# Mutations at a nanobody's interface with a LytTR-type protein

The target is an HTH LytTR-type domain-containing protein from Pedobacter.

Target sequence: MSNAVCKLKIRDINYLEALGDYVKINVDEQDHTIHSSLKTIEKKLPVDIFLRVHRSFIINISKIDKVEGKTLVINNNLIPVSDAYKADLNKRMNCW

Starting nanobody, numbered sequentially rather than by an antibody scheme: EVQLVESGGGLVQTGDSLRLSCAASGSTLSIYNSAWFRQAPGKQRELVARVLSRGDTFYADFAKVRFTISRDTAKQTVYLQMSSLRPEDTAVYYCAVAQNGQLYWGQGTQVTVSS

The predicted pose of the binder on its target:
């Protein structure tokens, strides 16, 4: 399935995870894997929707079900927040 | 009420191994999205490792080489195999499960590593 990533609706993405030279893109029913980096993809993602929370994770803010200390629950996935990114997360959660 | 029960903690020496177990009880709780956390005295609880329904794992940096998370779905049990233990691994270890947008916690098991 070539170009499946190009057909994803941005709003359906729950989170992105770095896996070596690849990025896994999680949607509700399936995962998509592309050869890229979070650094590269982050530049292309809408900053009002997505936030980098860990060197290995970018998340969709609207998909956060729960914040527990430095861990997020997103569609029953457990996503860590590193100390370097915690302040940015707090600002985005508090701005609402 | 759904409960998670950790076991396998104890007092060990530097360099020892331990295997922690977490059994889910109750008909509505599934271990498919589960994790181990730990909390040392005076510190915040921190993620050690987690495993998702498809088997995807994630490890904190301190755990990547020395710890392995696994599960046995037939027994509804999640494990943390810890090797090469160090005094800084001393903490209460908690099992957690993500389900229905919520996070459910066990009571914890103490691991103490003497120098």
């Amino acid at each position: 399935m070539s170009n499946a990533v190009c057909k994803l609706k941005i709003r359906d993405i729950n989170y992105l995870e770095a896996l070596g030279d690849y990025v896994k893109i999680n949607v509700d029913e399936q995962d998509h894997t592309i050869h890229s980096s979070l650094k590269t993809i982050e530049k292309k993602l809408p900053v009002d929707i997505f936030l980098r929370v860990h060197r290995s994770f970018i998340i969709n803010i609207s998909k956060i079900d729960k914040v527990e200390g430095k861990t997020l629950v997103i569609n029953n996935n457990l996503i860590p927040v590193s100390d370097a990114y915690k302040a940015d997360l707090n600002k985005r959660m508090n701005c609402w | 009420e759904v409960q998670l029960v950790e076991s396998g903690g104890g007092l060990v020496q530097t360099g020892d191994s331990l295997r922690l177990s977490c059994a889910a009880s109750g008909s509505t709780l599934s271990i498919y999205n589960s994790a181990w956390f730990r909390q040392a005295p005076g510190k915040q609880r921190e993620l050690v490792a987690r495993v998702l329904s498809r088997g995807d794992t994630f490890y904190a940096d301190f755990a990547k080489v020395r710890f392995t998370i696994s599960r046995d779905t037939a027994k509804q049990t999640v494990y943390l195999q810890m090797s090469s233990l160090r005094p800084e691994d001393t903490a209460v270890y908690y099992c957690a499960v993500a389900q229905n947008g919520q996070l459910y916690w066990g009571q914890g098991t103490q691991v103490t590593v003497s120098s």

All structures and binding outcomes here are computational predictions, and none comes from an assay.

## The surface around target L78 and P80

Trial 1 introduces F58->L + L103->V, which is predicted to make the nanobody bind far worse than the starting design, the initial incumbent. Beforehand, binder F58 in CDR2 rests against target H54, F57 and P80, while binder L103 in CDR3 meets target K66, E68, V73 and L78. The smaller replacements may cover these patches poorly, but the variant has no reliable placement in which to check this.

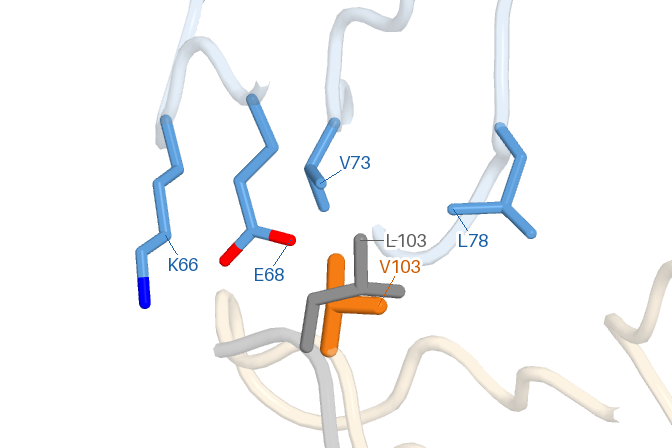
L103->V beside target K66, E68, V73 and L78, with the old side chain gray, the new one orange and target residues blue. In every panel, a dashed line is a polar contact in that particular model; the description keeps to bonds found in a majority of the models.

Trial 2 makes the change R50->M + L103->D, and the modelled hold on the target becomes much looser. In the incumbent, binder R50 in CDR2 forms a salt bridge with target E17 and lies against target L78, hydrogen bonding to its backbone. Methionine cannot reproduce those polar contacts, and binder D103 would bring negative charge toward target E68 and the nonpolar V73 and L78. Either could matter, though no dependable complex emerges.

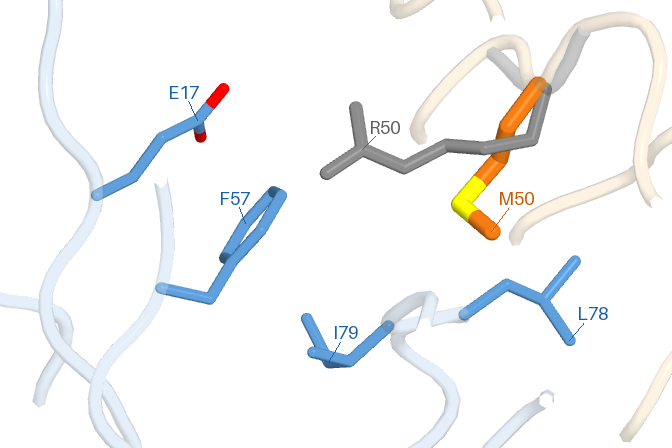
R50->M with target E17, F57, L78 and I79, the variant laid onto the earlier design's pose.

In trial 3, N33->R + R50->I appears in the prediction to impair binding. Binder R33 in CDR1 extends asparagine's contact with target N76, bonding to its backbone and reaching target N77. Binder I50 touches target L78 and P80 but gives up arginine's salt bridge and hydrogen bond, and the bridge from binder D56 to target K24 also disappears. These polar losses plausibly outweigh the additions.

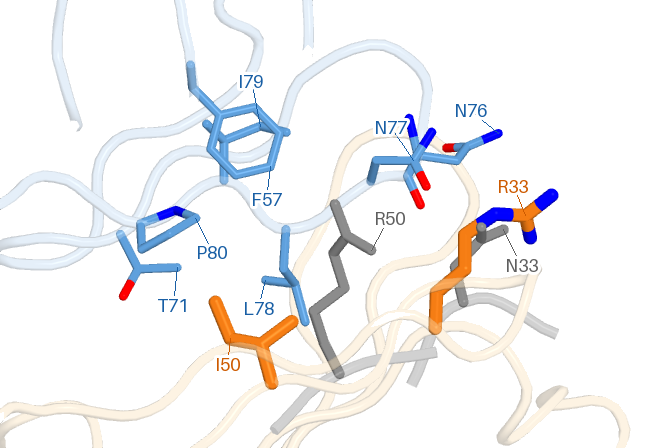
R50->I and N33->R near target N76, N77, L78 and P80.

When trial 4 puts N33->S + F58->W into the binder, predicted affinity rises. Binder S33 hydrogen bonds to the backbone of target N76, a residue that asparagine merely leans against. Binder W58 keeps target F57 and P80 but leaves target H54, and binder A35 gains contact with target L78. A short polar side chain and a broader ring may each suit their sites, though their effects are not separated. Both mutations carry forward in the new incumbent.

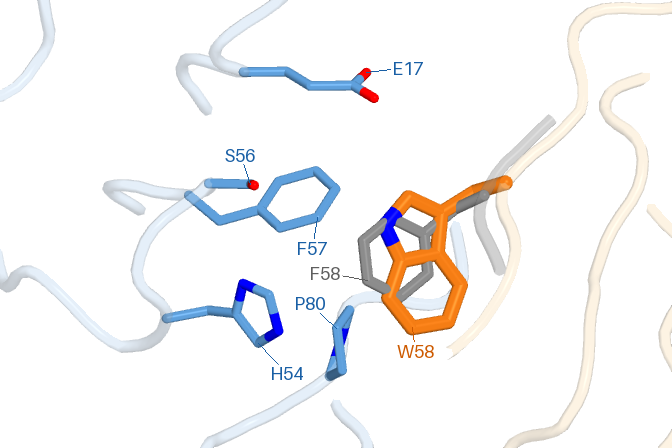
F58->W beside target H54, F57 and P80.

## The loops facing target D65, N76 and N77

The trial 5 variant, S34->P + G101->R, shows a computed loss in affinity. Binder position 34 in CDR1 has no lasting target contact with either residue. In CDR3, binder G101 only grazes the target, whereas R101 forms a salt bridge with target D65 and bonds through its backbone to target N76. However, binder A35 leaves target L78, and binder R50 loses the incumbent's hydrogen bond to target N77. Proline may distort the neighbouring backbone.

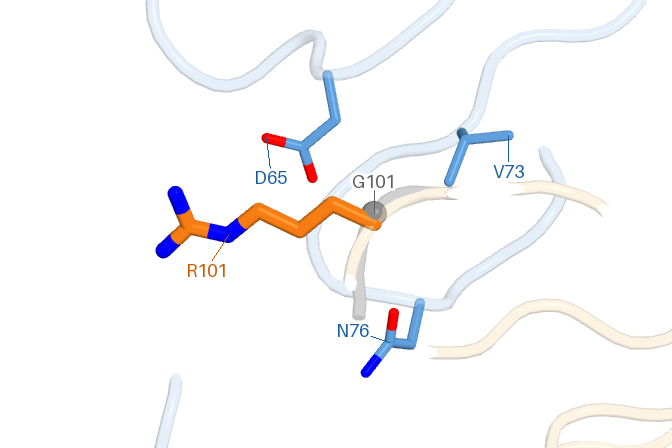
G101->R near target D65, V73 and N76.

In trial 6, Y32->F + L52->W is predicted to make the nanobody bind worse. Binder F32 in CDR1 settles against target N76, which tyrosine only brushes. Binder W52 in CDR2 retains leucine's contact with target N77 and adds target D31. Although binder A35 loses target L78, the mutated residues both gain contact, so the interface offers no clear explanation.

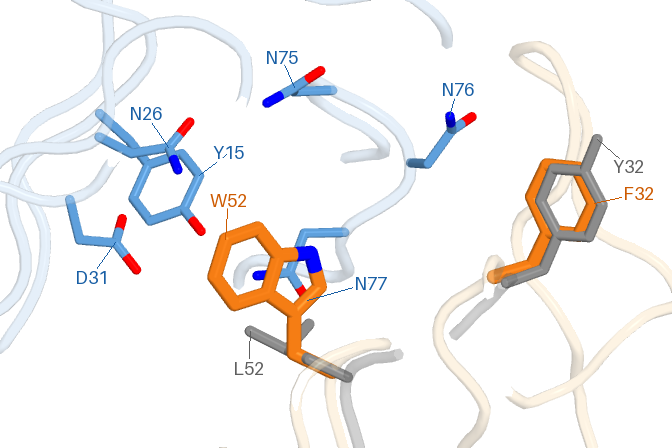
L52->W and Y32->F with target D31, N76 and N77.

The change in trial 7 is Y32->R + G101->R, and the modelled hold is neither appreciably tighter nor looser. Binder R32 gives up tyrosine's faint contact with target N76. Binder R101 lies against target D65, this time without a salt bridge, and its backbone bonds to target N76. Binder R50 loses its bridge to target E17, suggesting that this bridge is dispensable or compensated here. The incumbent stays.

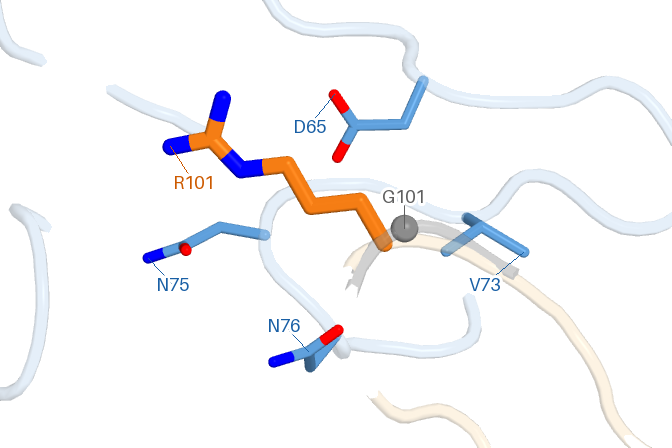
G101->R beside target D65, V73, N75 and N76.

In trial 8, S33->Q + Q99->L appears to weaken predicted binding. Binder Q33 preserves serine's bond to the target N76 backbone and presses against target N76 and N77, while binder position 99 in CDR3 remains peripheral. Both R50 and L52 of the binder lose their contacts with target N77. The longer side chain at 33 may crowd these neighbours.

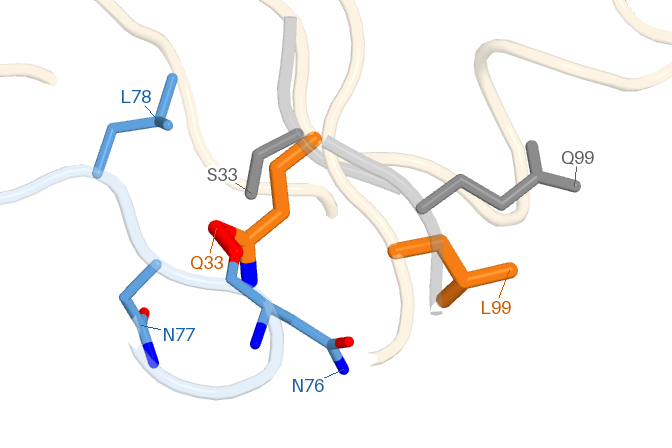
S33->Q and Q99->L near target N76, N77 and L78.

## The patches at target V73, F57 and K24

With A35->Y + L103->Y in the binder, trial 9 sees predicted affinity fall sharply. In the incumbent, binder A35 in CDR1 touches target L78, and binder L103 covers target E68, V73 and L78. Bulky rings converging on the same target leucine could overfill the space, but the variant's position is too uncertain to confirm a clash.

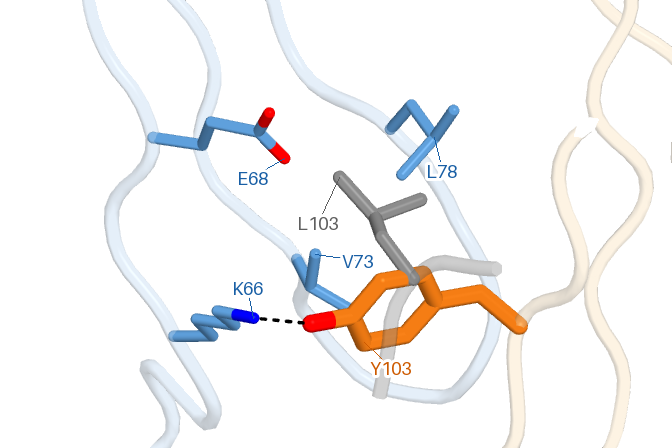
L103->Y with target K66, E68, V73 and L78.

Trial 10 sets W58->F + G101->R against the target, with a loss in computed affinity. The restored binder F58 regains target H54 alongside F57 and P80, and binder R101 forms a salt bridge with target D65. Meanwhile, binder A35 and F37 lose target L78, and binder R50 loses its bond to target N77. Since R101 also occurs in the neutral trial 7, the result suggests a preference for tryptophan at 58 without isolating it.

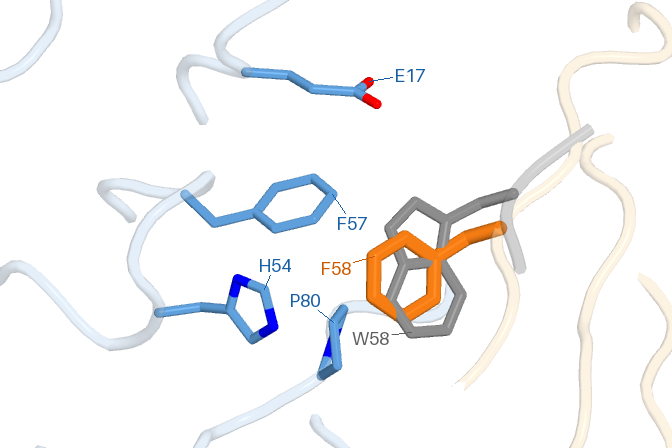
W58->F beside target E17, H54, F57 and P80.

In trial 11, D56->M + L103->I is expected to make the nanobody bind less well. Binder D56 in CDR2 forms a salt bridge with target K24 despite lying near the acidic target D31. Methionine replaces this with uncharged contact against target E17, L19 and K24. Binder I103 meets the same partners as leucine, so the missing bridge is the more visible suspect, although isoleucine's different branching could also contribute.

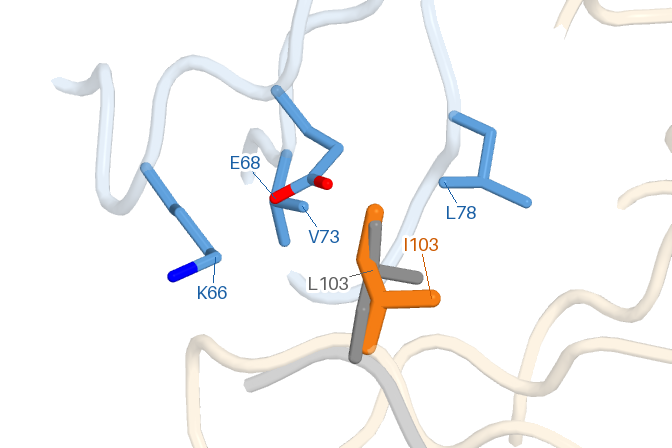
L103->I near target K66, E68, V73 and L78.

## The CDR2 and CDR3 sides of target N76 to L78

Trial 12 makes the change L52->I + G101->I, leaving the predicted hold far looser. Binder I52 still touches target N77, and binder I101 leans on target D65, which glycine only skims. Target N77 gains a hydrogen bond from binder S33 but loses the one from binder R50, while binder A35 and F37 part from target L78. The branched side chains may disturb the fit, but these changes do not readily explain the size of the loss.

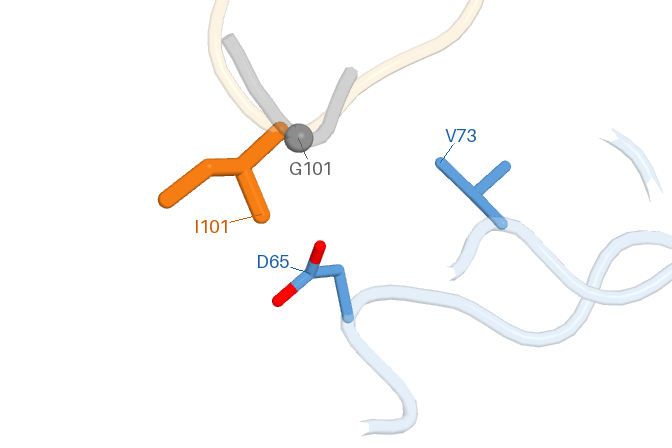
G101->I beside target D65 and V73.

In trial 13, S33->R + R50->L appears to impair modelled binding severely. The pair removes the binder serine that bonds to target N76 and the binder arginine that engages target E17, N77 and L78. No trustworthy bound arrangement is found. The result resembles trial 3, which also combines arginine at 33 with a nonpolar residue at 50, and again either mutation could be responsible.

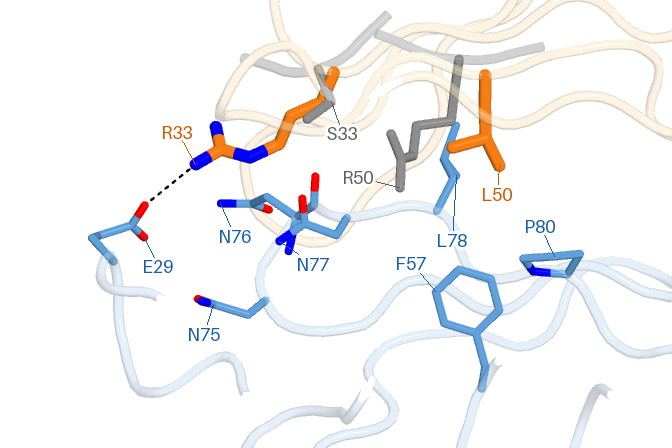
S33->R and R50->L with target N76, N77, L78 and P80.

When trial 14 places D56->S + G101->Q in the binder, computed affinity falls. Binder S56 scarcely reaches target K24, so the salt bridge is gone, and binder Q101 rests on target D65. The rearrangement around target N77 and L78 seen in trial 12 recurs. Together with trial 11, this is consistent with a preference for negative charge at binder position 56.

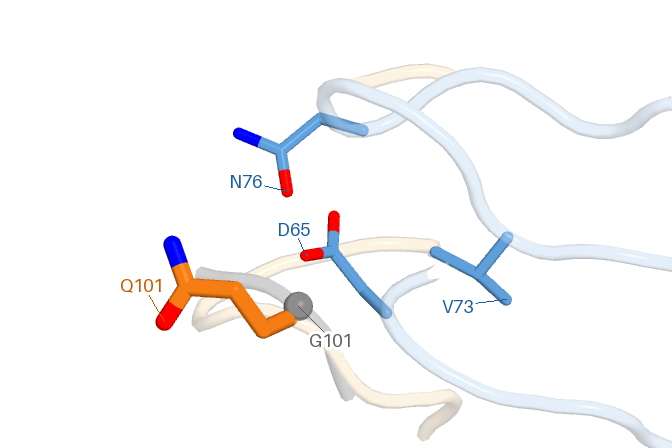
G101->Q near target D65, V73 and N76.

The trial 15 variant, R54->D + A98->V, shows a predicted gain in affinity. Binder V98 in CDR3 keeps alanine's contacts with target N76 and L78 while offering more nonpolar surface, and binder S33 gains hydrogen bonding and close contact with target N76. Binder R54 in CDR2, bridged to target D31 in the starting design, only brushes target E29 in the incumbent, so replacing it may cost little. Binder D54 sits near the like-charged target D31, which offers no evident benefit. A snugger fit around target N76 is plausible, but neither mutation is isolated. Both carry forward in the new incumbent.

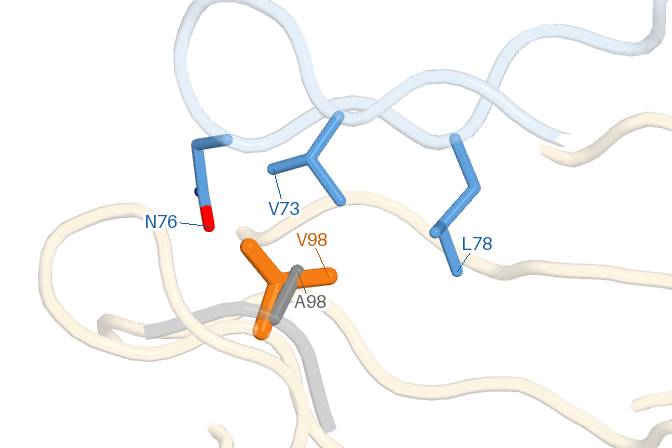
A98->V beside target V73, N76 and L78.

In trial 16, I31->M + G101->A is predicted to make the nanobody bind much worse. The backbone of binder I31 in CDR1 hydrogen bonds to target N76, whereas M31 has no persistent contact. The whole binder moves: G101 lies lightly against target D65, K66 and V73, but A101 skims a different area that includes target K70 and P80. Binder S33 also loses its recently gained contacts with target N76. Even modest substitutions can apparently unsettle these loops.

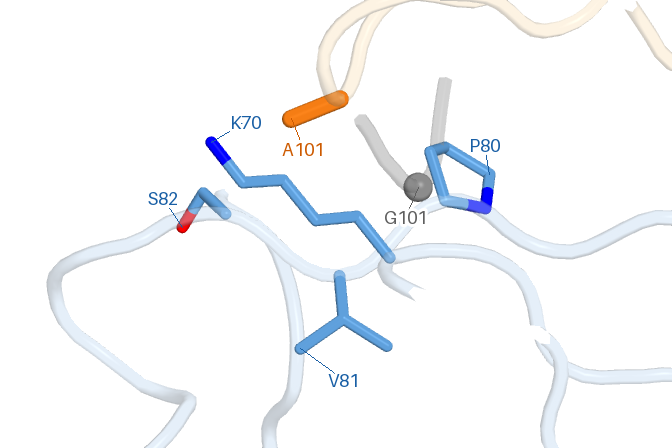
G101->A with target K70, P80, V81 and S82, the old binder laid onto the new pose.

The change in trial 17 is R50->K + W58->I, and the computed hold loosens greatly. In the incumbent, binder R50 bonds to target N77 and lies along target L78, while binder W58 covers target F57 and P80. Lysine keeps the charge but lacks arginine's flat hydrogen-bonding group, and isoleucine has no ring. Either difference may matter, but the new contacts cannot be modelled reliably.

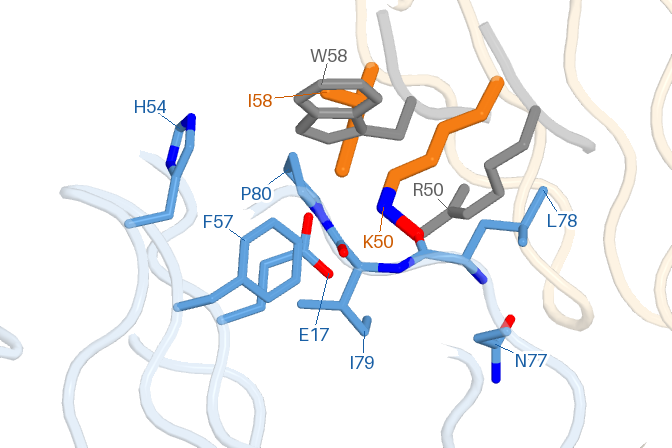
R50->K and W58->I near target E17, F57, N77, L78 and P80.

In trial 18, R50->H + V98->Y appears to weaken predicted binding substantially. Binder H50 may be too short to maintain arginine's contacts with target N77 and L78, and binder Y98 may be too large for valine's place against target N76 and L78. Both ideas remain inferences, because the variant finds no convincing position on the target.

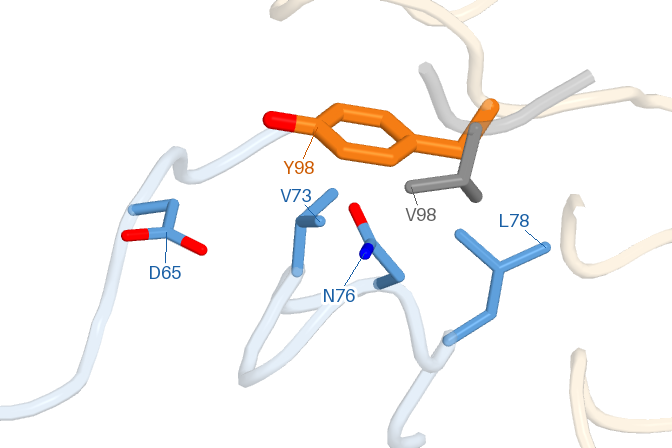
V98->Y beside target D65, V73, N76 and L78.

## The interface as a whole

The best design overall is the trial 15 variant, carrying N33->S + R54->D + F58->W + A98->V. It is predicted to bind far better than the start, with moderate confidence in its modelled interface.

Final sequence: EVQLVESGGGLVQTGDSLRLSCAASGSTLSIYSSAWFRQAPGKQRELVARVLSDGDTWYADFAKVRFTISRDTAKQTVYLQMSSLRPEDTAVYYCAVVQNGQLYWGQGTQVTVSS

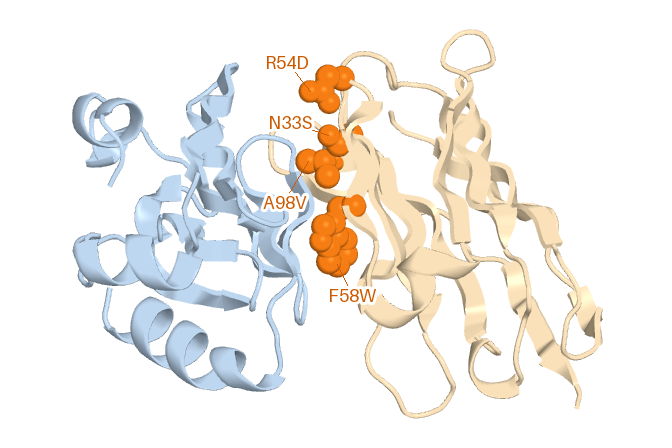
The whole final complex, with the target pale blue, the binder pale orange and side chains that differ from the start as orange spheres.

The predictions favor a binder that fits closely around target N76, N77 and L78. Binder S33 and the I31 backbone provide hydrogen bonds there, as does R50, while binder F37, L47, L52, V98 and L103 supply nonpolar contact. The preferred pattern is a small polar residue at 33, arginine at 50, a compact hydrophobic residue at 98 and leucine at 52 and 103. Nearby, the predictions favor a broad aromatic ring at binder 58 over target F57 and P80, and an acid at binder 56 facing target K24. Binder D61, never varied, retains its salt bridge with target R55.

Because mutations come in pairs, these preferences are inferred from recurring patterns. The predictions argue against replacing binder R50 or L103, removing the ring at 58, neutralizing D56, or adding long or bulky side chains at 33, 35 and 98. No variant that replaces binder G101 improves predicted binding, even with a new salt bridge to target D65. Added contacts at that edge appear less valuable than a preserved fit around target N76 to L78.